A binder at this site has to cover exposed nonpolar side chains while satisfying the acids, amides and backbone groups that lie among them. The site is a stretch of helices and adjoining loops on type II pantothenate kinase from Oceanobacillus, and the binder is a nanobody. All structures and binding outcomes here are computed predictions, untested by experiment.

Target sequence: MQRIGIDAGGSLIKLAYVERERLHVKTYQYQEKDSIMNWLHMLAPQVHVYGTGGRWQDLSRIIRQSTETVEEFPAIVRGADYLLNKEVGSPKEYILVNIGTGTSIFHVDNGSFERVIGSGIGGGTWMGIGSLLTGNEKSFRELVELSAAGNHLQVDLLVKDIYGEQQAPLIQELTAANFGKLELLKASTHADQLHALTQLIGEVILSLASTVMQSKNVGKVVFIGSTIQGNKPLQDVLTSFQDMLAYEAIFLEMGAYAGAIGAMLE

Starting nanobody: QVQLVESGGGLVQPGGSLRLSCAASGFTLSEFKNIWVRQAPGKGPEWIAYINGNRPRFRDDSTKGRFTISRDNAKNTLYLQMTSLKPEDTALYYCARTHWDDIPGYYRGPGTQVTVSS

The two are predicted to dock like this:
């Protein structure tokens, strides 16, 4: 093991390294940073550490090994492209949507990239509002499970609720206003509310991504980030418009680690 | 009012060809992404190809070499030229227009039936 990539994000520390030709990835809370330092000292004393992310400068001050700072967006794109090549043969041109605390959308074209748009709407919003709706006592996994058990149709105002059944069936079931069934909100369950929140976050992200898809004339979209990982309700929202909007959604299994992987590959 | 009307479907033998047309009225086709979608019996909709500006895209390689999408701006009409047709191409084919920043602005036609059978 010669090199380690570290992505010191807003909420989590992520590591990536290759050992015996196998990619290894790890996630740590910031409360666990001493465990990372002990691991580096005991098992990788001569490693070169490549770091990225908004909190990297603070974390780098306690690393005894040699370090190098890697720019965040290039690292994310490089790591996503590496993972994509392993899974599907790396398409020449695609839209990359990184759903971390916020959301960044990139156009990737044959080795180059442009960050086209960003939003504060993302995993931070999903976790924050999800925690408020459920009393701040549920983990990410518990919120995902609760969301999966709900039905956003009990919370969201639909096109048919405004215009009746005059439209085609597909159009009738589209969201007209997220959380817009005001008369039913007091009776709605937490599960229904979380499903509606997931619908809201996914629809906003997809609305932004679809604008970039149209302006760049690209129909492949790669979704990455910790908010996506293990979040089937959100993945379902992001795929549900594929045939109406004509795109192909790709989810990378290790996509949450793209920044750490891309830092390692510097 | 916005209207899309498909034509050119029918019964054709395997290996045959068909040209589908989608006549648009109430809007200018070239201002939107124009999409061909098909729906086989008992299955969900499946987009096949789109044209955005003058750049066509196909969902996958199985249709890319057999189908061609084009638009005649003077006639405000979208086309899908299909060749080497197979029984699995049997479906209701319809055209759609979408504007990526206005999801409620999705419009489609009633479709034209394509049946590939010996």
């Amino acid at each position: 093991m010669q090199r380690i990539g570290i992505d010191a994000g807003g909420s989590l520390i992520k590591l990536a390294y290759v050992e015996r030709e196998r990619l290894h990835v790890k996630t740590y809370q910031y409360q666990e940073k001493d465990s990372i330092m002990n691991w580096l000292h005991m098992l990788a004393p001569q490693v070169h550490v490549y770091g990225t992310g908004g909190r990297w400068q603070d974390l780098s001050r306690i690393i005894r090994q040699s370090t190098e700072t890697v720019e965040e967006f290039p690292a994310i794109v490089r790591g996503a492209d590496y993972l994509l090549n392993k899974e599907v043969g790396s398409p020449k041109e695609y839209i990359l949507v990184n759903i971390g605390t916020g959301t960044s959308i990139f156009h990737v074209d044959n080795g180059s990239f442009e960050r086209v748009i960003g939003s504060g709407i993302g995993g931070g919003t999903w976790m924050g509002i999800g925690s408020l709706l459920t009393g701040n006592e549920k983990s990410f996994r518990e919120l995902v499970e609760l969301s999966a058990a709900g039905n956003h149709l009990q919370v969201d105002l639909l096109v048919k609720d405004i215009y009746g059944e005059q439209q085609a069936p597909l159009i009738q079931e589209l969201t007209a206003a997220n959380f817009g069934k005001l008369e039913l909100l007091k009776a709605s369950t937490h599960a229904d509310q979380l499903h509606a929140l997931t619908q809201l976050i996914g629809e906003v992200i997809l609305s932004l991504a679809s604008t970039v898809m149209q302006s760049k004339n690209v129909g492949k979209v790669v979704f990455i980030g910790s908010t996506i990982q293990g979040n089937k309700p959100l993945q379902d929202v992001l795929t549900s418009f594929q045939d109406m909007l004509a795109y192909e959604a790709i989810f990378l299994e290790m996509g949450a680690y793209a920044g750490a992987i891309g830092a390692m590959l510097e | 009012q916005v209207q899309l009307v498909e034509s050119g479907g029918g019964l054709v033998q395997p290996g045959g060809s068909l040209r589908l047309s989608c006549a648009a009225s109430g809007f200018t086709l070239s201002e939107f992404k124009n999409i061909w979608v098909r729906q086989a019996p008992g299955k969900g909709p499946e987009w096949i190809a789109y044209i955005n500006g003058n750049r066509p895209r196909f969902r996958d390689d199985s249709t890319k070499g057999r189908f061609t999408i084009s638009r005649d701006n003077a006639k405000n009409t979208l086309y899908l030229q299909m060749t080497s047709l197979k029984p699995e191409d049997t479906a209701l084919y319809y055209c759609a227009r979408t504007h990526w920043d206005d999801i409620p602005g999705y419009y489609r036609g009633p479709g034209t039936q394509v049946t590939v059978s010996s």

Numbering is sequential along each chain, with no antibody scheme. At the start, the nanobody gathers around target residues D243 to Y247. Its K33 and W47 hydrogen-bond to that backbone, I35, P45, W47 and Y50 pack against the segment, and R59 forms a salt bridge with target D243. In CDR3, T98 and W100 meet target L245, while I103 and Y106 meet target M244. CDR2 also reaches target Q214 and N217. Each candidate mutates the running best nanobody, and only improvements are carried forward.

R55K+R59Y is predicted to impair binding severely. Beforehand, binder R55 rests on target N217 and binder R59 pairs with target D243; afterwards, the nanobody cannot be placed reliably. Tyrosine cannot replace the charge of arginine, so the salt bridge is the likelier loss, though the mutations are not separated.

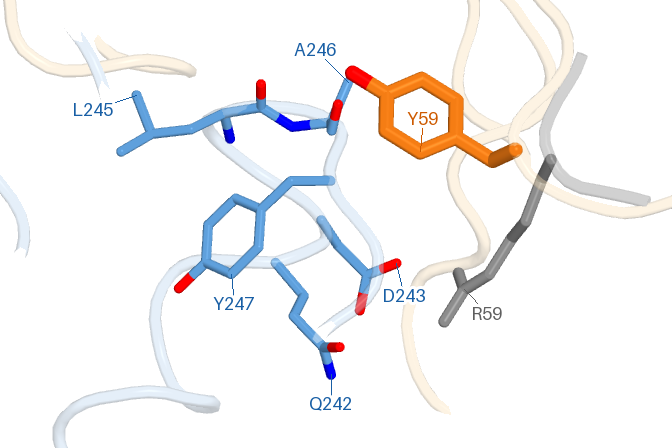
R59Y laid onto the earlier pose, with the old side chain gray, the new one orange, and target residues including D243 and Y247 blue. Here and below, any dashes link polar atoms that lie close in one sampled model; the discussion ignores those that don't recur across predictions.

With T98M+Y106L, the modelled interface deteriorates sharply, and no trustworthy pose remains. The original threonine sits against target L245, and the tyrosine against target I171 and M244. Methionine may be too long for the first spot, or leucine may cover the second less well than a ring.

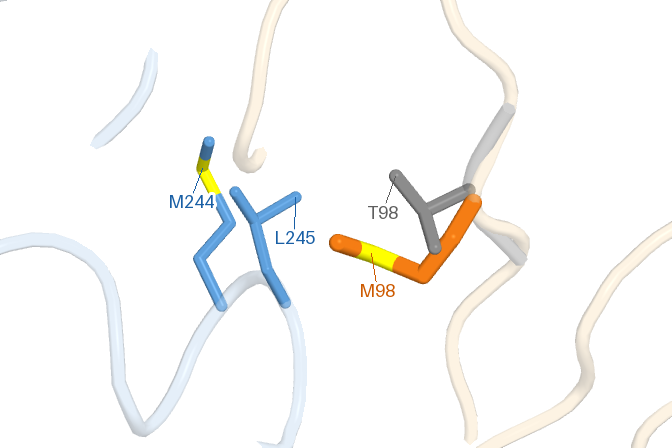
T98M laid onto the earlier pose, beside target M244 and L245.

R55N+Y106F leaves predicted binding about the same. Asparagine still lies on target N217, but the pose shifts and the phenylalanine meets target Y163 and Q167 in place of I171 and M244. Binder Y94 and R108 pick up target L170, while binder W47 loses target Y247 and binder T98 loses target L245. The exchanges appear to cancel, and the starting design stays.

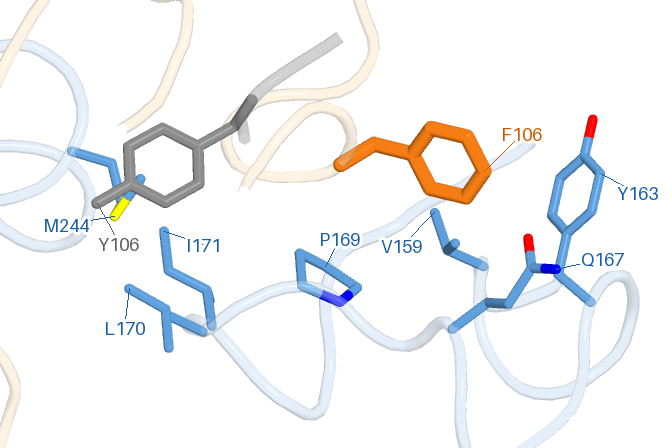
Y106F among target Y163, Q167, I171 and M244.

For I35F+N52Q, the prediction is a large loss of binding, with no dependable pose to inspect. Binder I35 normally fits against target L245 and A246, and binder N52 hydrogen-bonds to the backbone of target Q214. Both replacements are larger, so either might crowd a close fit.

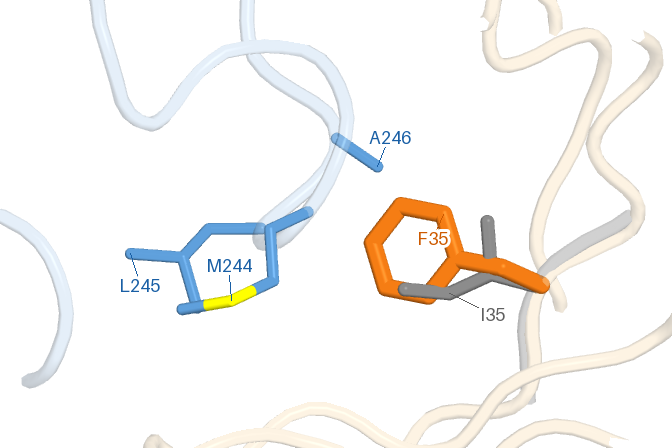
I35F laid onto the earlier pose, near target M244, L245 and A246.

R55E+I103L is predicted to improve binding and becomes the running best. Glutamate hydrogen-bonds to target N217, where arginine only packed, and binder N52 now also lies against that residue. Leucine keeps the isoleucine's contact with target M244 but trades target L174 for F241 and L245. Branching further from the backbone plausibly suits this nonpolar cluster, although either mutation could contribute.

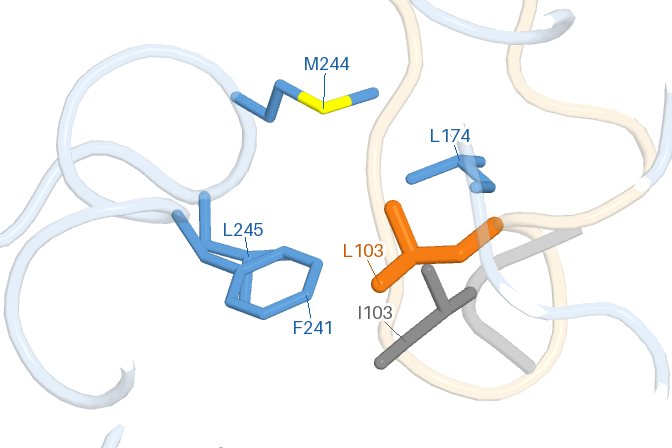
I103L with target L174, F241, M244 and L245.

The modelled interface deteriorates with L103D+G105R. Aspartate gives up the leucine's packing on target F241, M244 and L245 and finds no stable partner, as one might expect of a charge facing hydrophobic side chains. Position 105 goes from grazing target I171 to grazing target M244. A new contact between binder Y106 and target L170 evidently does not compensate.

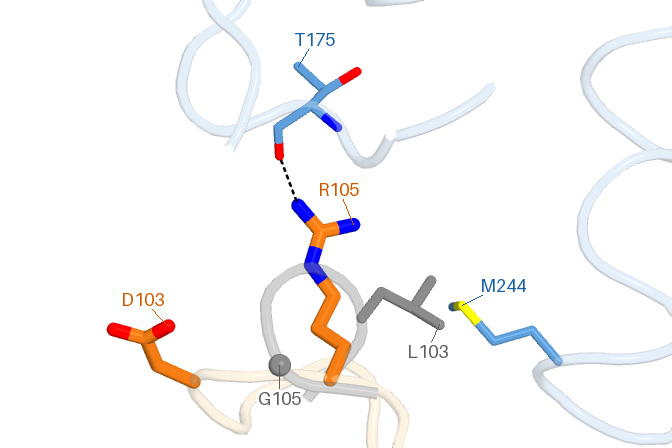
L103D+G105R near target T175 and M244, with the old binder laid onto the new pose.

With D101G+P104R, the modelled interface improves, and both mutations are kept. The aspartate had no lasting contact, whereas glycine hydrogen-bonds through its backbone to target S207. Proline only brushed target V159, I171 and L174; arginine forms a salt bridge with target E203 and bonds to the backbone of target T175. Binder W100 also moves from target E203 and L206 to Q214 and S215. Removing an acid and adding a base near a target glutamate makes chemical sense, though a freer loop may matter too.

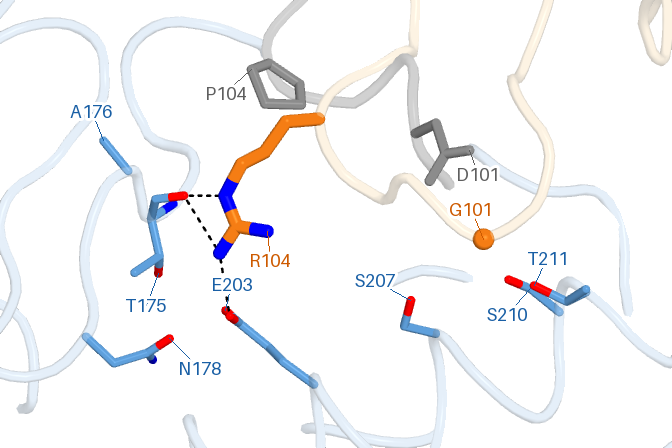
D101G+P104R with target T175, E203, S207 and S210.

R57T+R104T is predicted to weaken binding. Position 57 loses its packing on target N217, and threonine at 104 merely skims target V159, with the links to target E203 and T175 gone. The bond from binder G101 to target S207 disappears as well. Threonine has neither the reach nor the charge of arginine, which could hurt at either position.

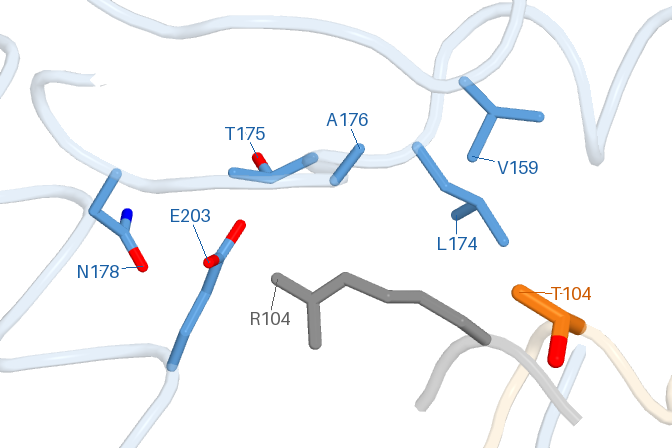
R104T with target V159, T175 and E203.

E31D+T98G also makes the modelled interface deteriorate. Neither acid at position 31 engages the target steadily, so suspicion falls on glycine, which has no side chain to replace the threonine against target L245. Binder W100 loses target S215 and binder G101 loses target S207, suggesting that the effect spreads along CDR3.

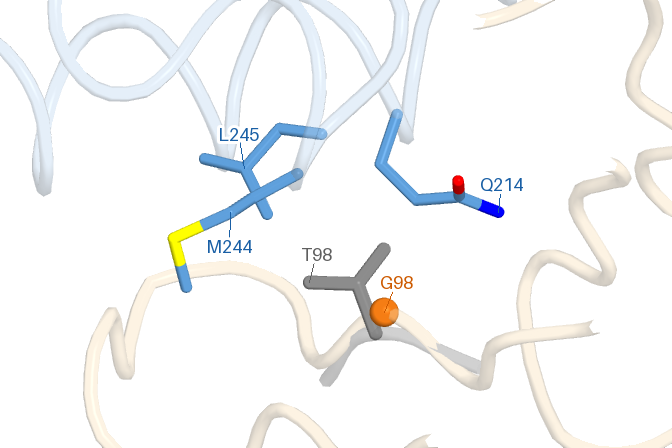
T98G near target Q214, M244 and L245.

E55H makes no appreciable difference to predicted binding. Histidine lies against target N217, which the glutamate only grazes in the current model, while binder W47 loses its contacts with target Y247. The position seems tolerant, and the running best keeps its glutamate.

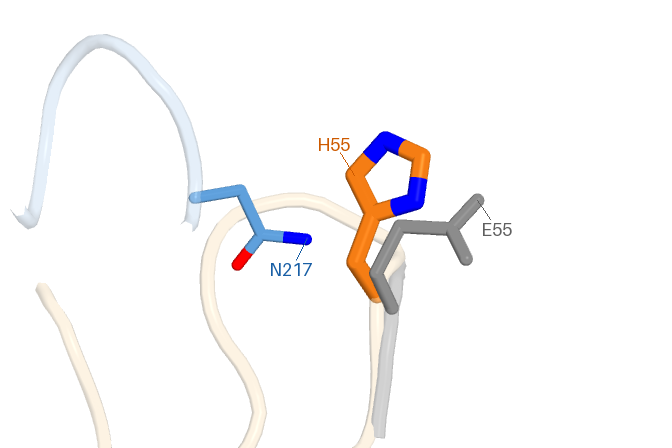
E55H beside target N217.

W100A is predicted to improve binding and joins the running best. Tryptophan lay on target Q214 and S215, with a backbone hydrogen bond to the former; alanine sits against target T211 and Q214. The gain belongs to this mutation alone, and comes despite losing that bond and the one from binder G101 to target S207. Perhaps a methyl group lets the loop settle against this polar helix face more easily than a bulky indole does.

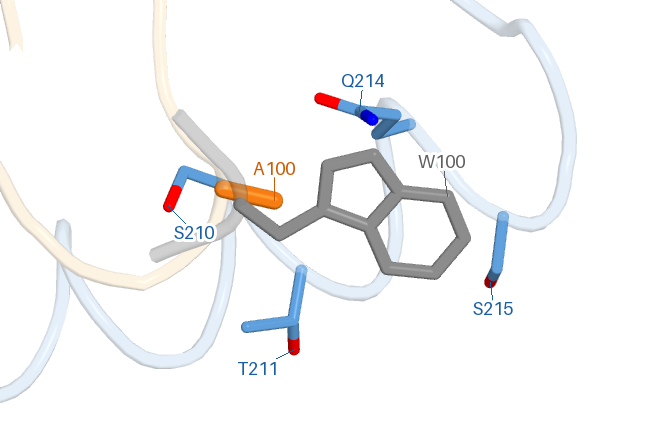
W100A with target S210, T211, Q214 and S215.

Under N52R+R57T, the modelled interface deteriorates. Binder N52 hydrogen-bonds to target N217 and the backbone of target Q214, whereas arginine touches both without bonding to either. Threonine loses the faint contact of position 57 with target N217, and binder A100 trades packing on target T211 for a backbone bond to target Q214. The short amide at 52 probably has a geometry that arginine cannot copy.

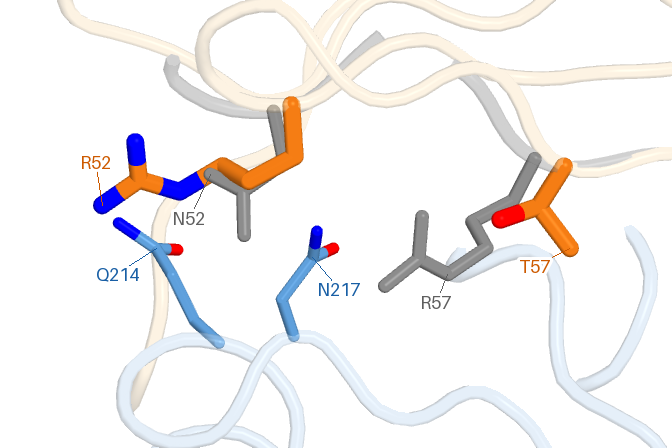
N52R+R57T with target Q214 and N217.

The reversion E55R leaves the modelled interface about as good as before and is not kept. The hydrogen bond to target N217 gives way to packing, and binder R104 stops packing on target T175. Since reversing this charge matters so little, the earlier gain from R55E+I103L may owe more to the leucine, although the background has changed since.

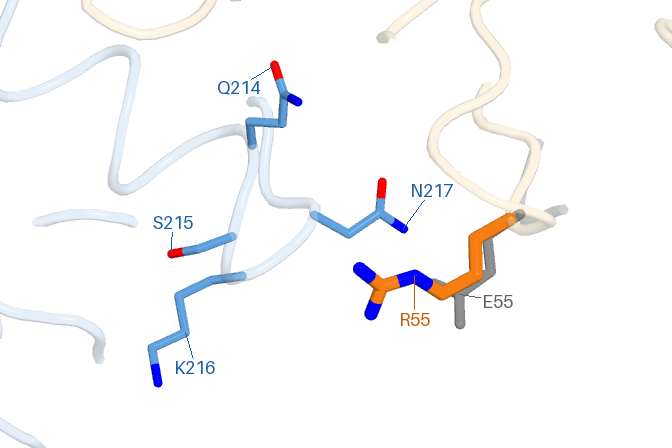
E55R near target Q214, K216 and N217.

R57L+A100T is predicted to impair binding. Leucine, like the arginine before it, only skims target N217. Threonine keeps the alanine's contact with target T211 and hydrogen-bonds to target Q214, while binder R104 loses its packing on target T175. These contacts do not clearly explain the decline.

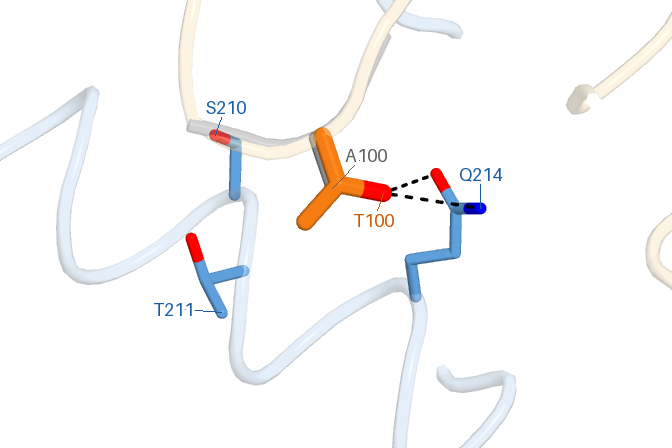
A100T with target S210, T211 and Q214.

With N52K+G101F, predicted binding falls. Lysine keeps the bond to the backbone of target Q214 but loses the one to target N217. Phenylalanine packs against target L206, S207, F241 and L245, replacing the glycine's backbone bond, which by now goes to target S210. Binder A100 leaves target T211, and binder R104 loses its bond to target T175. The ring may gain its packing by displacing its neighbours, though the lysine could equally be responsible.

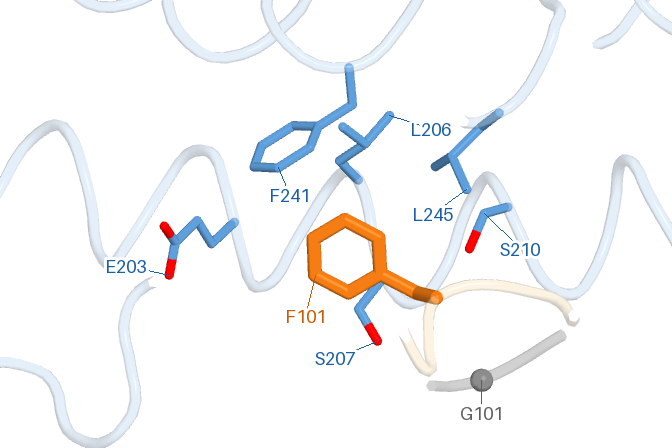
G101F among target L206, S207, S210, F241 and L245, with the old binder laid onto the new pose.

The modelled interface improves with T98V+H99E, which becomes the running best. Valine meets target L245 as threonine did, and binder L103 regains contact with the same residue. Glutamate just brushes target Q214, where histidine had no steady partner. Swapping a hydroxyl for a methyl beside a leucine is an attractive explanation, but the mutations are not tested apart.

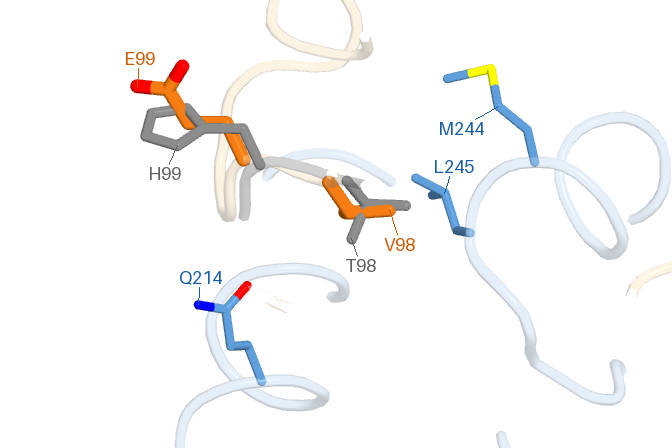
T98V+H99E with target Q214, M244 and L245.

E55R+E99I is essentially neutral for predicted binding, so neither mutation is kept. Arginine again replaces the hydrogen bond to target N217 with packing, and binder N52 stops packing there. Isoleucine loses the glutamate's light touch on target Q214, which suggests that position 99 contributes little directly.

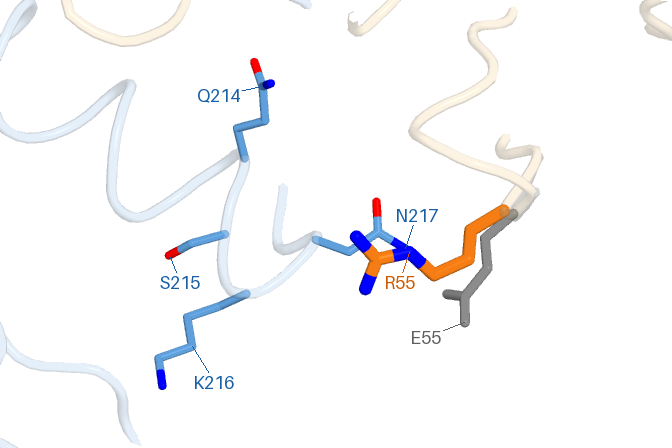
E55R alongside target Q214, S215, K216 and N217.

The best design overall carries R55E+T98V+H99E+W100A+D101G+I103L+P104R. Its interface is modelled with confidence, and it is predicted to bind far better than the starting nanobody.

Final sequence: QVQLVESGGGLVQPGGSLRLSCAASGFTLSEFKNIWVRQAPGKGPEWIAYINGNEPRFRDDSTKGRFTISRDNAKNTLYLQMTSLKPEDTALYYCARVEAGDLRGYYRGPGTQVTVSS

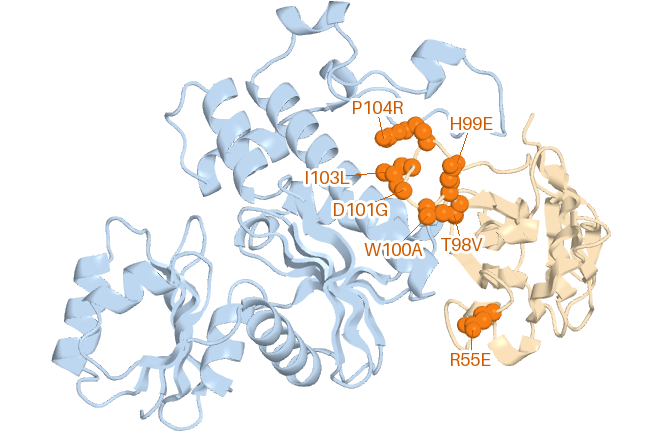
The whole final complex, with the target pale blue, the binder pale orange, and side chains that differ from the start as orange spheres.

The predictions favor a binder that keeps its hold on target D243 to A246, through backbone bonds from K33 and W47, modest hydrophobic bulk at 35 and a positive charge at 59. Around target F241, M244 and L245, they favor valine at binder position 98 and leucine at 103, with an aromatic ring retained at 106. Small residues suit binder positions 100 and 101 along the helix bearing target S210 to Q214. Arginine at 104 reaches target E203 and T175, and asparagine at 52 bonds to target Q214 and N217.

Binder positions 55 and 99 appear permissive. Binder R57 is best left alone despite its faint contact, since every candidate replacing it is predicted to bind worse. The models argue against bulk at 100 and, less directly because the mutations come in pairs, against larger residues at 35, 52 or 101, glycine or methionine at 98, an acid at 103, and loss of the arginine at 59 or 104.